Swapping residues in a minibinder for a SprT-like protein

The target is a SprT-like domain-containing protein from Cryomorphaceae, possibly just one domain of it: MATDEAILHFEKKLTPKVPKGTAGVIANWIVELNVIFVISKPRQTKLGDFRPGHNGKAPRISVNGDLHPYSFLITTIHEFAHLGCYLKHGREAAPHGKEWKGIYTNMLKLFVDQGVFPSDLTKSLQLHISRPKASSCSCPILSRALAEYDAEEGEFLGTLAPNDQFEFRGERYQYTLLRRTRVLCRRMADGKQYLISSRAKVNPLVTIS

The starting design is a 66-residue minibinder: MKSSSDEAKFVRFLIRIMFKQLLNAARNFDESDDDSVEKLLLLIQMFRRLLELARKMEEEEEEEEE

Here is the predicted structure of the unmutated complex.
Amino acid sequence: MATDEAILHFEKKLTPKVPKGTAGVIANWIVELNVIFVISKPRQTKLGDFRPGHNGKAPRISVNGDLHPYSFLITTIHEFAHLGCYLKHGREAAPHGKEWKGIYTNMLKLFVDQGVFPSDLTKSLQLHISRPKASSCSCPILSRALAEYDAEEGEFLGTLAPNDQFEFRGERYQYTLLRRTRVLCRRMADGKQYLISSRAKVNPLVTIS
Amino acid sequence: MKSSSDEAKFVRFLIRIMFKQLLNAARNFDESDDDSVEKLLLLIQMFRRLLELARKMEEEEEEEEE
């Protein structure tokens, strides 16, 4: 049946992108909820995107393909929570309001309770779920933990020196100085300053061949 | 008023989706395949959690109506 073939297709594509055993669940959600699901090229401004359907078009979810599997799954859940909220309320619900948060935290807890995340990330996720005003993108503890998994390839930023340049999440930065556990970095494109964990994995930029 | 009922609606959609997936996994179950066993156990546990969530949401709706 075409539905079973579509589920298998998505499960195969998702297997290297998500924690072990979770691809089949997500693949079934994609097909049964009639979602256009796209594994996207890396984007710097967002990890995932949800676009509601209109004029008979199916809803669309995209997730950056370069995310670590834990970050990919959490981002996917985040976008499916938008779908859940849209199916109930259309465009009238706040994007990250009470309704979204309820759906998101319940869906996230389903996976957390099955032990698909490592213990350090599980602790961060449980704290994130229990916070009354937490949003997925604004929880600093969860964001820091996920960023370290996403930057597992490359070198630790803390091993670089002042004035060294590096690439992080598709942007170029210059190392300014270490503050306790974070490095003050200047983004080369606009000169704005950012604090990035000294444990973040970055790609050093070398000026010689 | 209706927002808790609407959340329960989405959970019920997920229950129907996962029940269908569970039935298919049971039909294709191979006792000698460790992956088949792990998949089925995961689906059973997630399905149970969804049922518990739906039951709690129904209890909350009944309390509000009284």

Every structure and binding effect below is a model's best guess, and none was measured.

The first mutant was Q21M, in the binder's first helix. The model could not place the starting design on the target with confidence, so Q21 had no known partners. By its prediction, the swap probably left recognition of the target about the same. The methionine version had no reliable placement either, and the start remained the working design.

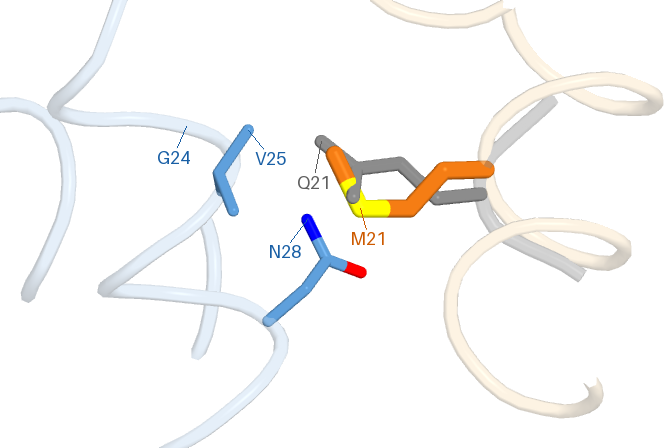
Q21M near target G24, V25 and N28, with the old side chain in gray, the new one in orange and target residues in blue. Only one of the repeated predictions is pictured each time, with dashes for its possible hydrogen bonds; a bond that most other predictions lack is treated as absent in the text.

F10M replaced an aromatic ring in the same helix, also without known partners, with a flexible side chain. It was expected to lower affinity. The binder still had no dependable position, so no contacts could explain the drop, and F10 stayed.

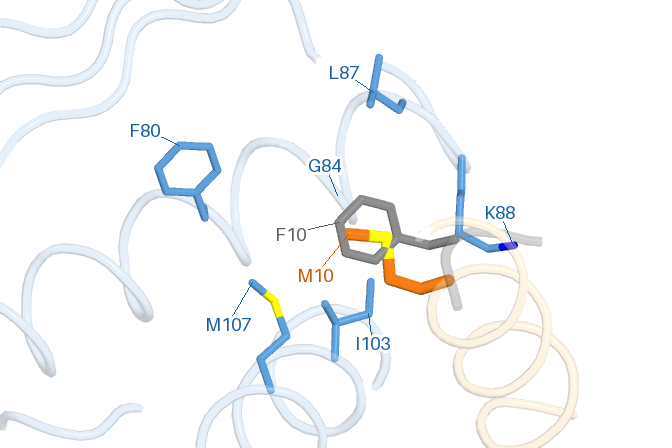
F10M with target F80, G84, L87, K88, I103 and M107.

L14K put a positive charge one turn along, where the leucine's contacts were likewise unknown. With this swap, the binder was predicted to bind less strongly. No clear pose emerged. Losing a hydrophobic side chain may have mattered, and the leucine was kept.

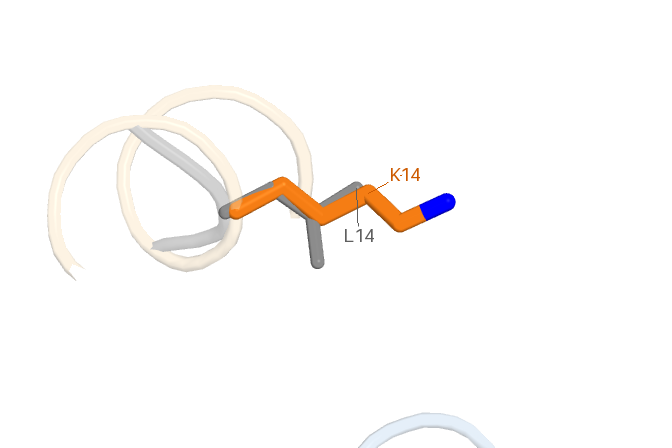
L14K with the old binder laid onto the new pose and no target residue close enough to draw.

N24R lengthened another first-helix residue with no established contacts. After the swap, predicted affinity was higher, and the binder settled into a definite position. R24 formed salt bridges with target D4 and E32 and a hydrogen bond to target N28. Arginine's long reach and broad, positively charged tip probably let it anchor the helix between the two acids. This became the working design.

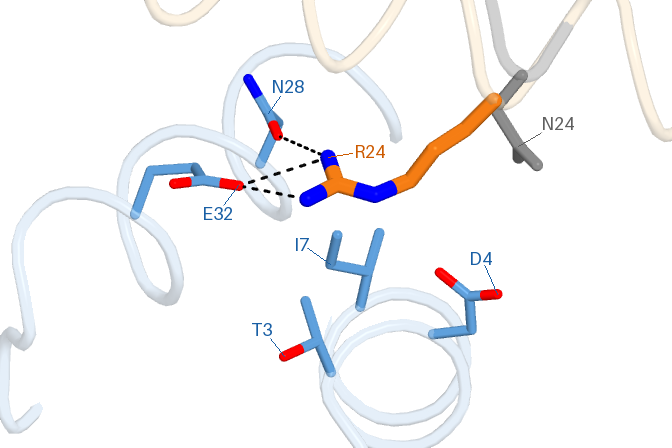
N24R with target T3, D4, I7, N28 and E32.

L53H changed a second-helix leucine that lay against target N106. With histidine there, modelled binding appeared diminished, and the pose became uncertain again. A stiff, polar ring may have fitted worse than leucine, even beside a polar partner. The swap was dropped.

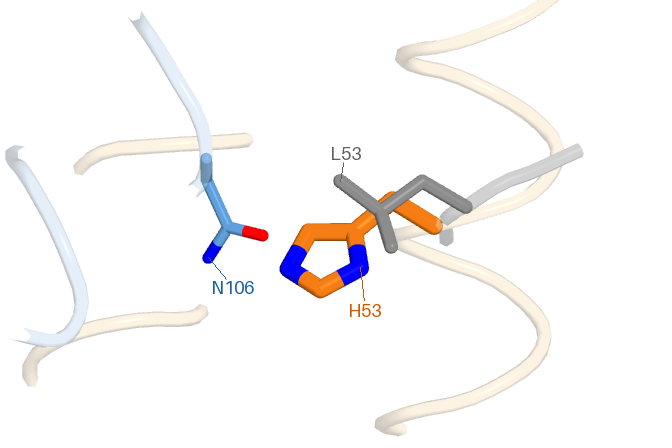
L53H beside target N106.

M46I altered a second-helix methionine nestled among target V25, L110, F111 and Q114. The mutant was predicted to bind about as well as the working design. The shorter isoleucine kept only V25 and F111, while binder M18, R27 and L42 picked up contacts with target W29, D4 and T22, respectively. The gains may have offset the losses, and methionine stayed.

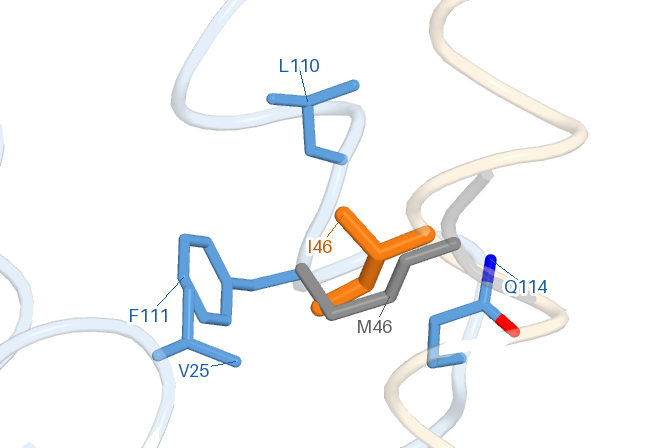
M46I with target V25, L110, F111 and Q114.

D6A trimmed an aspartate early in the first helix that rested on target H89 and had a backbone hydrogen bond with target K88. Per the model, it probably enhanced recognition greatly. A6 sat against K88 and target E99, with a backbone hydrogen bond to the latter. Farther along, binder K9 hydrogen-bonded to the backbone of target L87, binder F13 met that leucine, and binder L14 reached target M107. Removing a negative charge near E99, and using a small residue that favors helices, plausibly let the helix seat more snugly. D6A joined N24R in the working design.

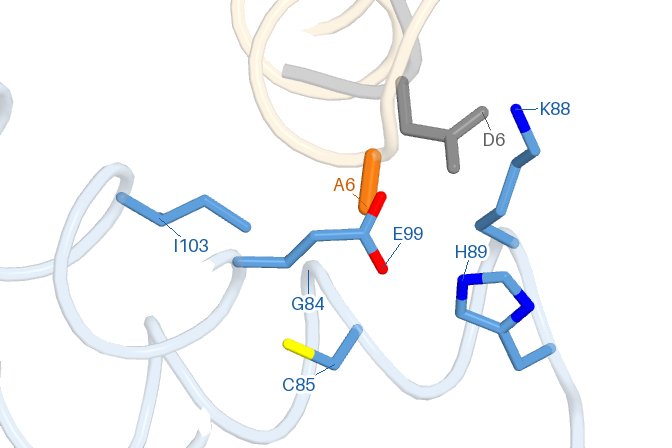
D6A with the old binder laid onto the new pose, showing target G84, C85, K88, H89, E99 and I103.

I17Q changed a first-helix isoleucine that pressed on target W29, E32 and L33 and shared a backbone hydrogen bond with target N28. It was expected to lower affinity sharply. The model could no longer place the binder reliably, perhaps because a polar amide was a poor cover for tryptophan and leucine. The isoleucine was retained.

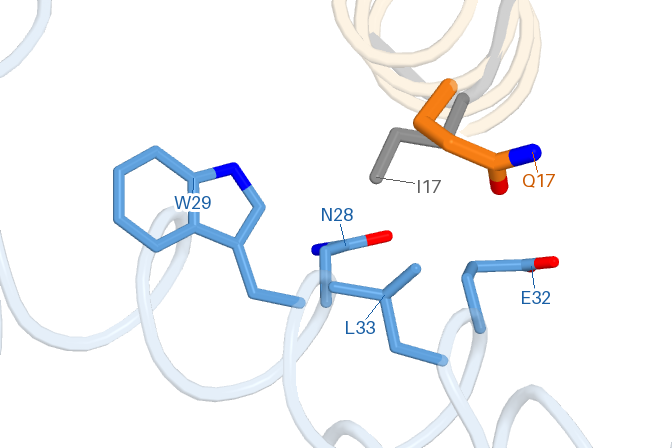
I17Q with target N28, W29, E32 and L33.

Q45M swapped a second-helix glutamine that only grazed target Q114. So edited, the binder was predicted to bind far less strongly. Methionine also just brushed Q114, so the local contacts did not explain the fall. At a distance, binder A6 lost target E99 and binder K9 lost its bond to target L87, while binder F10, F13 and L42 gained some packing. The swap was discarded.

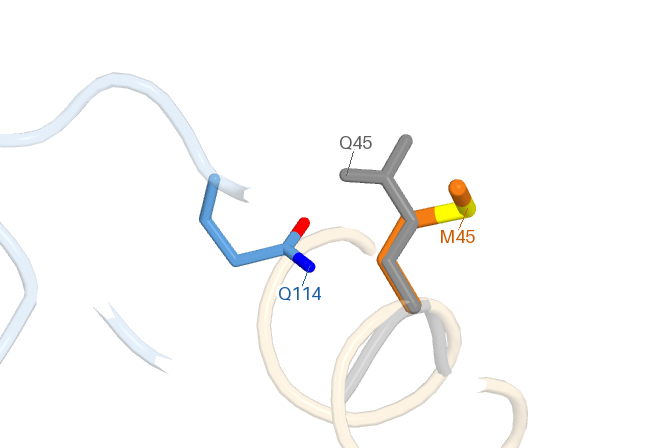
Q45M beside target Q114.

E7R reversed the charge of a first-helix glutamate lying on target G102 and I103. Afterward, computed affinity was much lower. Arginine touched the same residues, and binder L42 gained target Q114, but binder K9 lost its bond to target L87 and binder L14 left target M107. The extra bulk or opposite charge may have nudged the helix out of place, so E7 stayed.

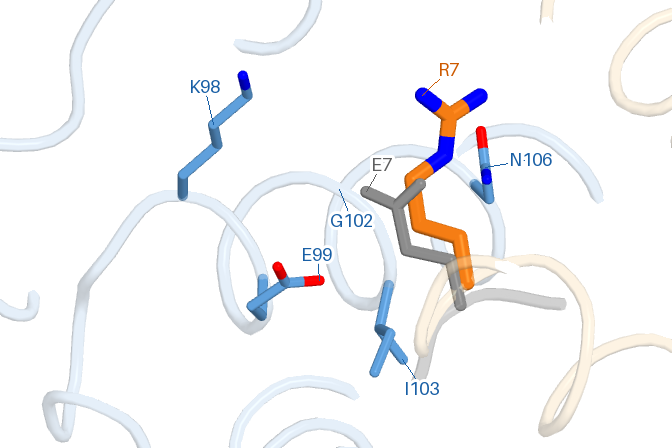
E7R with target K98, E99, G102, I103 and N106.

I17T tried a smaller, branched side chain at the binder position facing target N28, W29, E32 and L33. In its presence, predicted binding appeared greatly diminished, and no trustworthy pose remained. Threonine and glutamine differ in size and shape but are both polar, which suggested that this position needed a hydrophobic side chain. I17 was kept again.

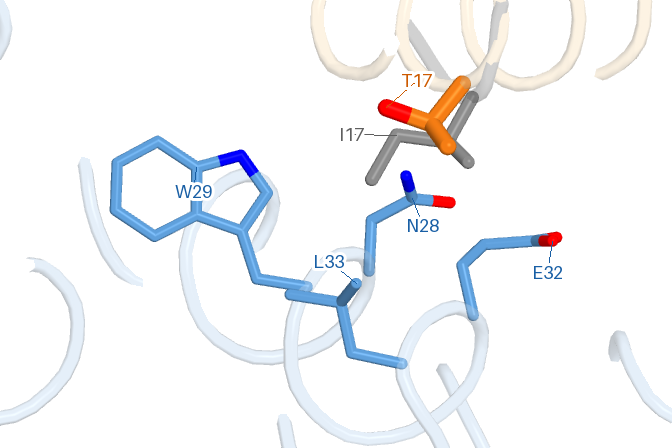
I17T with target N28, W29, E32 and L33.

F10Y added a hydroxyl to the binder ring that now sat among target L33, G84, L87, I103 and M107. The mutant was predicted to bind far less avidly than the working design. Tyrosine made a hydrogen bond to the backbone of target F80 but let go of L33 and L87. Binder K9 and F13 also lost L87, and binder M46 lost target L110, despite a few gains elsewhere. Together with F10M, this suggested a pocket suited to a plain aromatic ring, and phenylalanine stayed.

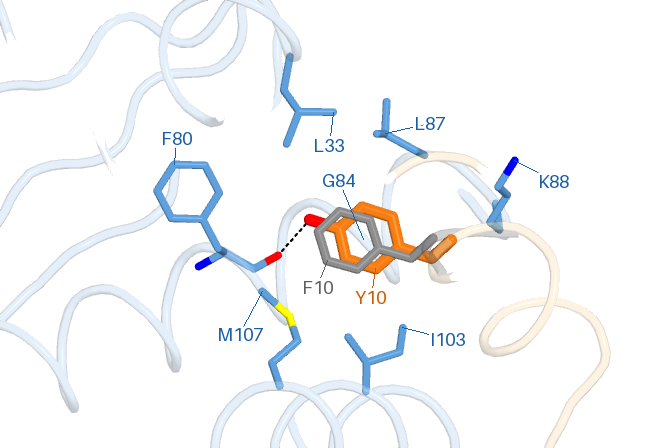
F10Y with target L33, F80, G84, L87, K88, I103 and M107.

S4A removed a hydroxyl near the binder's N-terminus, where serine had a backbone hydrogen bond with target K88. According to the model, it probably left recognition intact. Alanine kept that bond, which apparently did not need the serine side chain. The working design was unchanged.

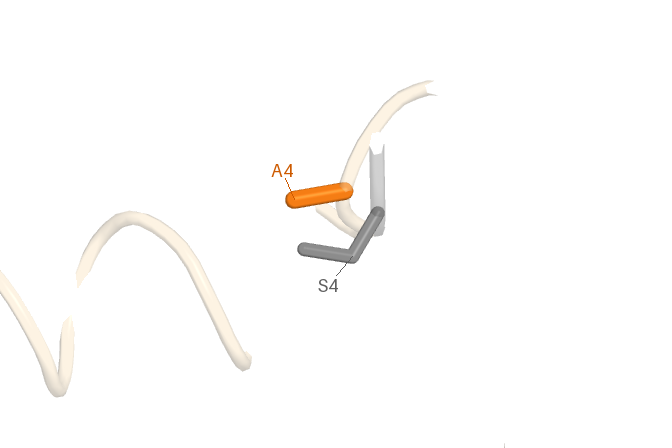
S4A, with no target residue close enough to draw.

L42F enlarged a second-helix leucine that only skimmed target G21, V25, Q114 and V116. It was expected to raise affinity. The ring packed against G21, Q114 and V116, and both F42 and binder M46 gained backbone hydrogen bonds with Q114. In the first helix, F13 gained target L33, A6 lost its bond to target E99, and I17 traded target W29 and its bond to N28 for packing on N28. The larger side chain likely filled space that leucine had left open, and it was carried forward.

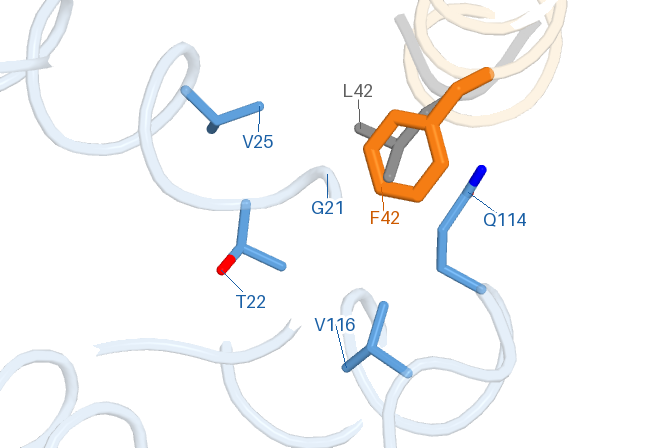
L42F with target G21, T22, V25, Q114 and V116.

E52R reversed the charge of a second-helix residue with no lasting target contact. With this swap, the binder was predicted to bind just as strongly. Arginine found no steady partner either, which probably explained the tolerance, although binder A6 regained its backbone bond with target E99. The swap was not kept.

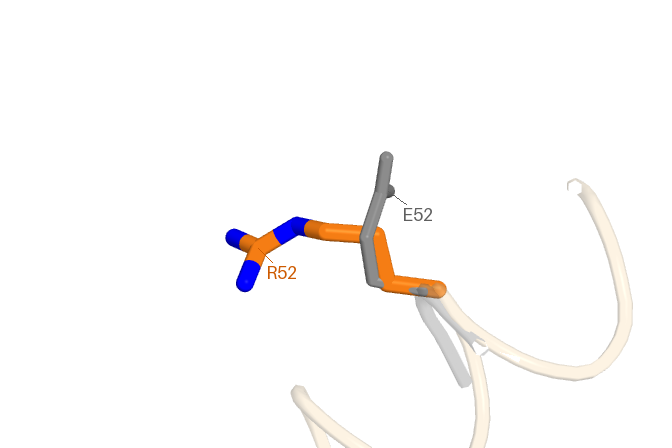
E52R, with no target residue near enough to draw.

The best design overall carried D6A, N24R and L42F, and had a confidently modelled interface and far better predicted binding than the start: MKSSSAEAKFVRFLIRIMFKQLLRAARNFDESDDDSVEKLLFLIQMFRRLLELARKMEEEEEEEEE

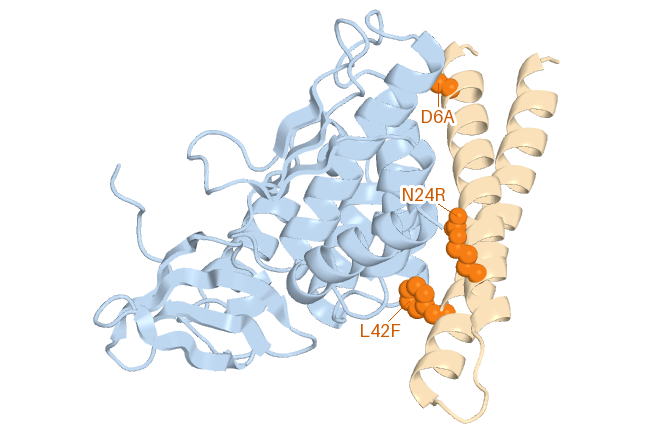
The final complex, with the target in pale blue, the binder in pale orange and the side chains that differ from the start as orange spheres.

For this target, the predictions favor a hydrophobic stripe along the binder's first helix: phenylalanine at 10 in the pocket around target L87, I103 and M107, leucine at 14 against target W29 and M107, and isoleucine at 17 over target L33. At one end, they favor a small, uncharged residue at binder position 6, with glutamate retained at 7. At the other, they favor arginine at 24 to bridge target D4 and E32.

On the second helix, the model prefers a large ring at 42 beside target G21, Q114 and V116, and accepts methionine or isoleucine at 46 against target V25 and F111. It also favors keeping binder Q45, which hydrogen-bonded to target Q114 in the final design, and binder L53. Binder positions 4 and 52 tolerated the swaps tried. The changes to avoid, by these predictions, are polar or charged side chains in the hydrophobic stripe, even a single added hydroxyl at 10, along with aspartate at 6, arginine at 7, methionine at 45 and histidine at 53.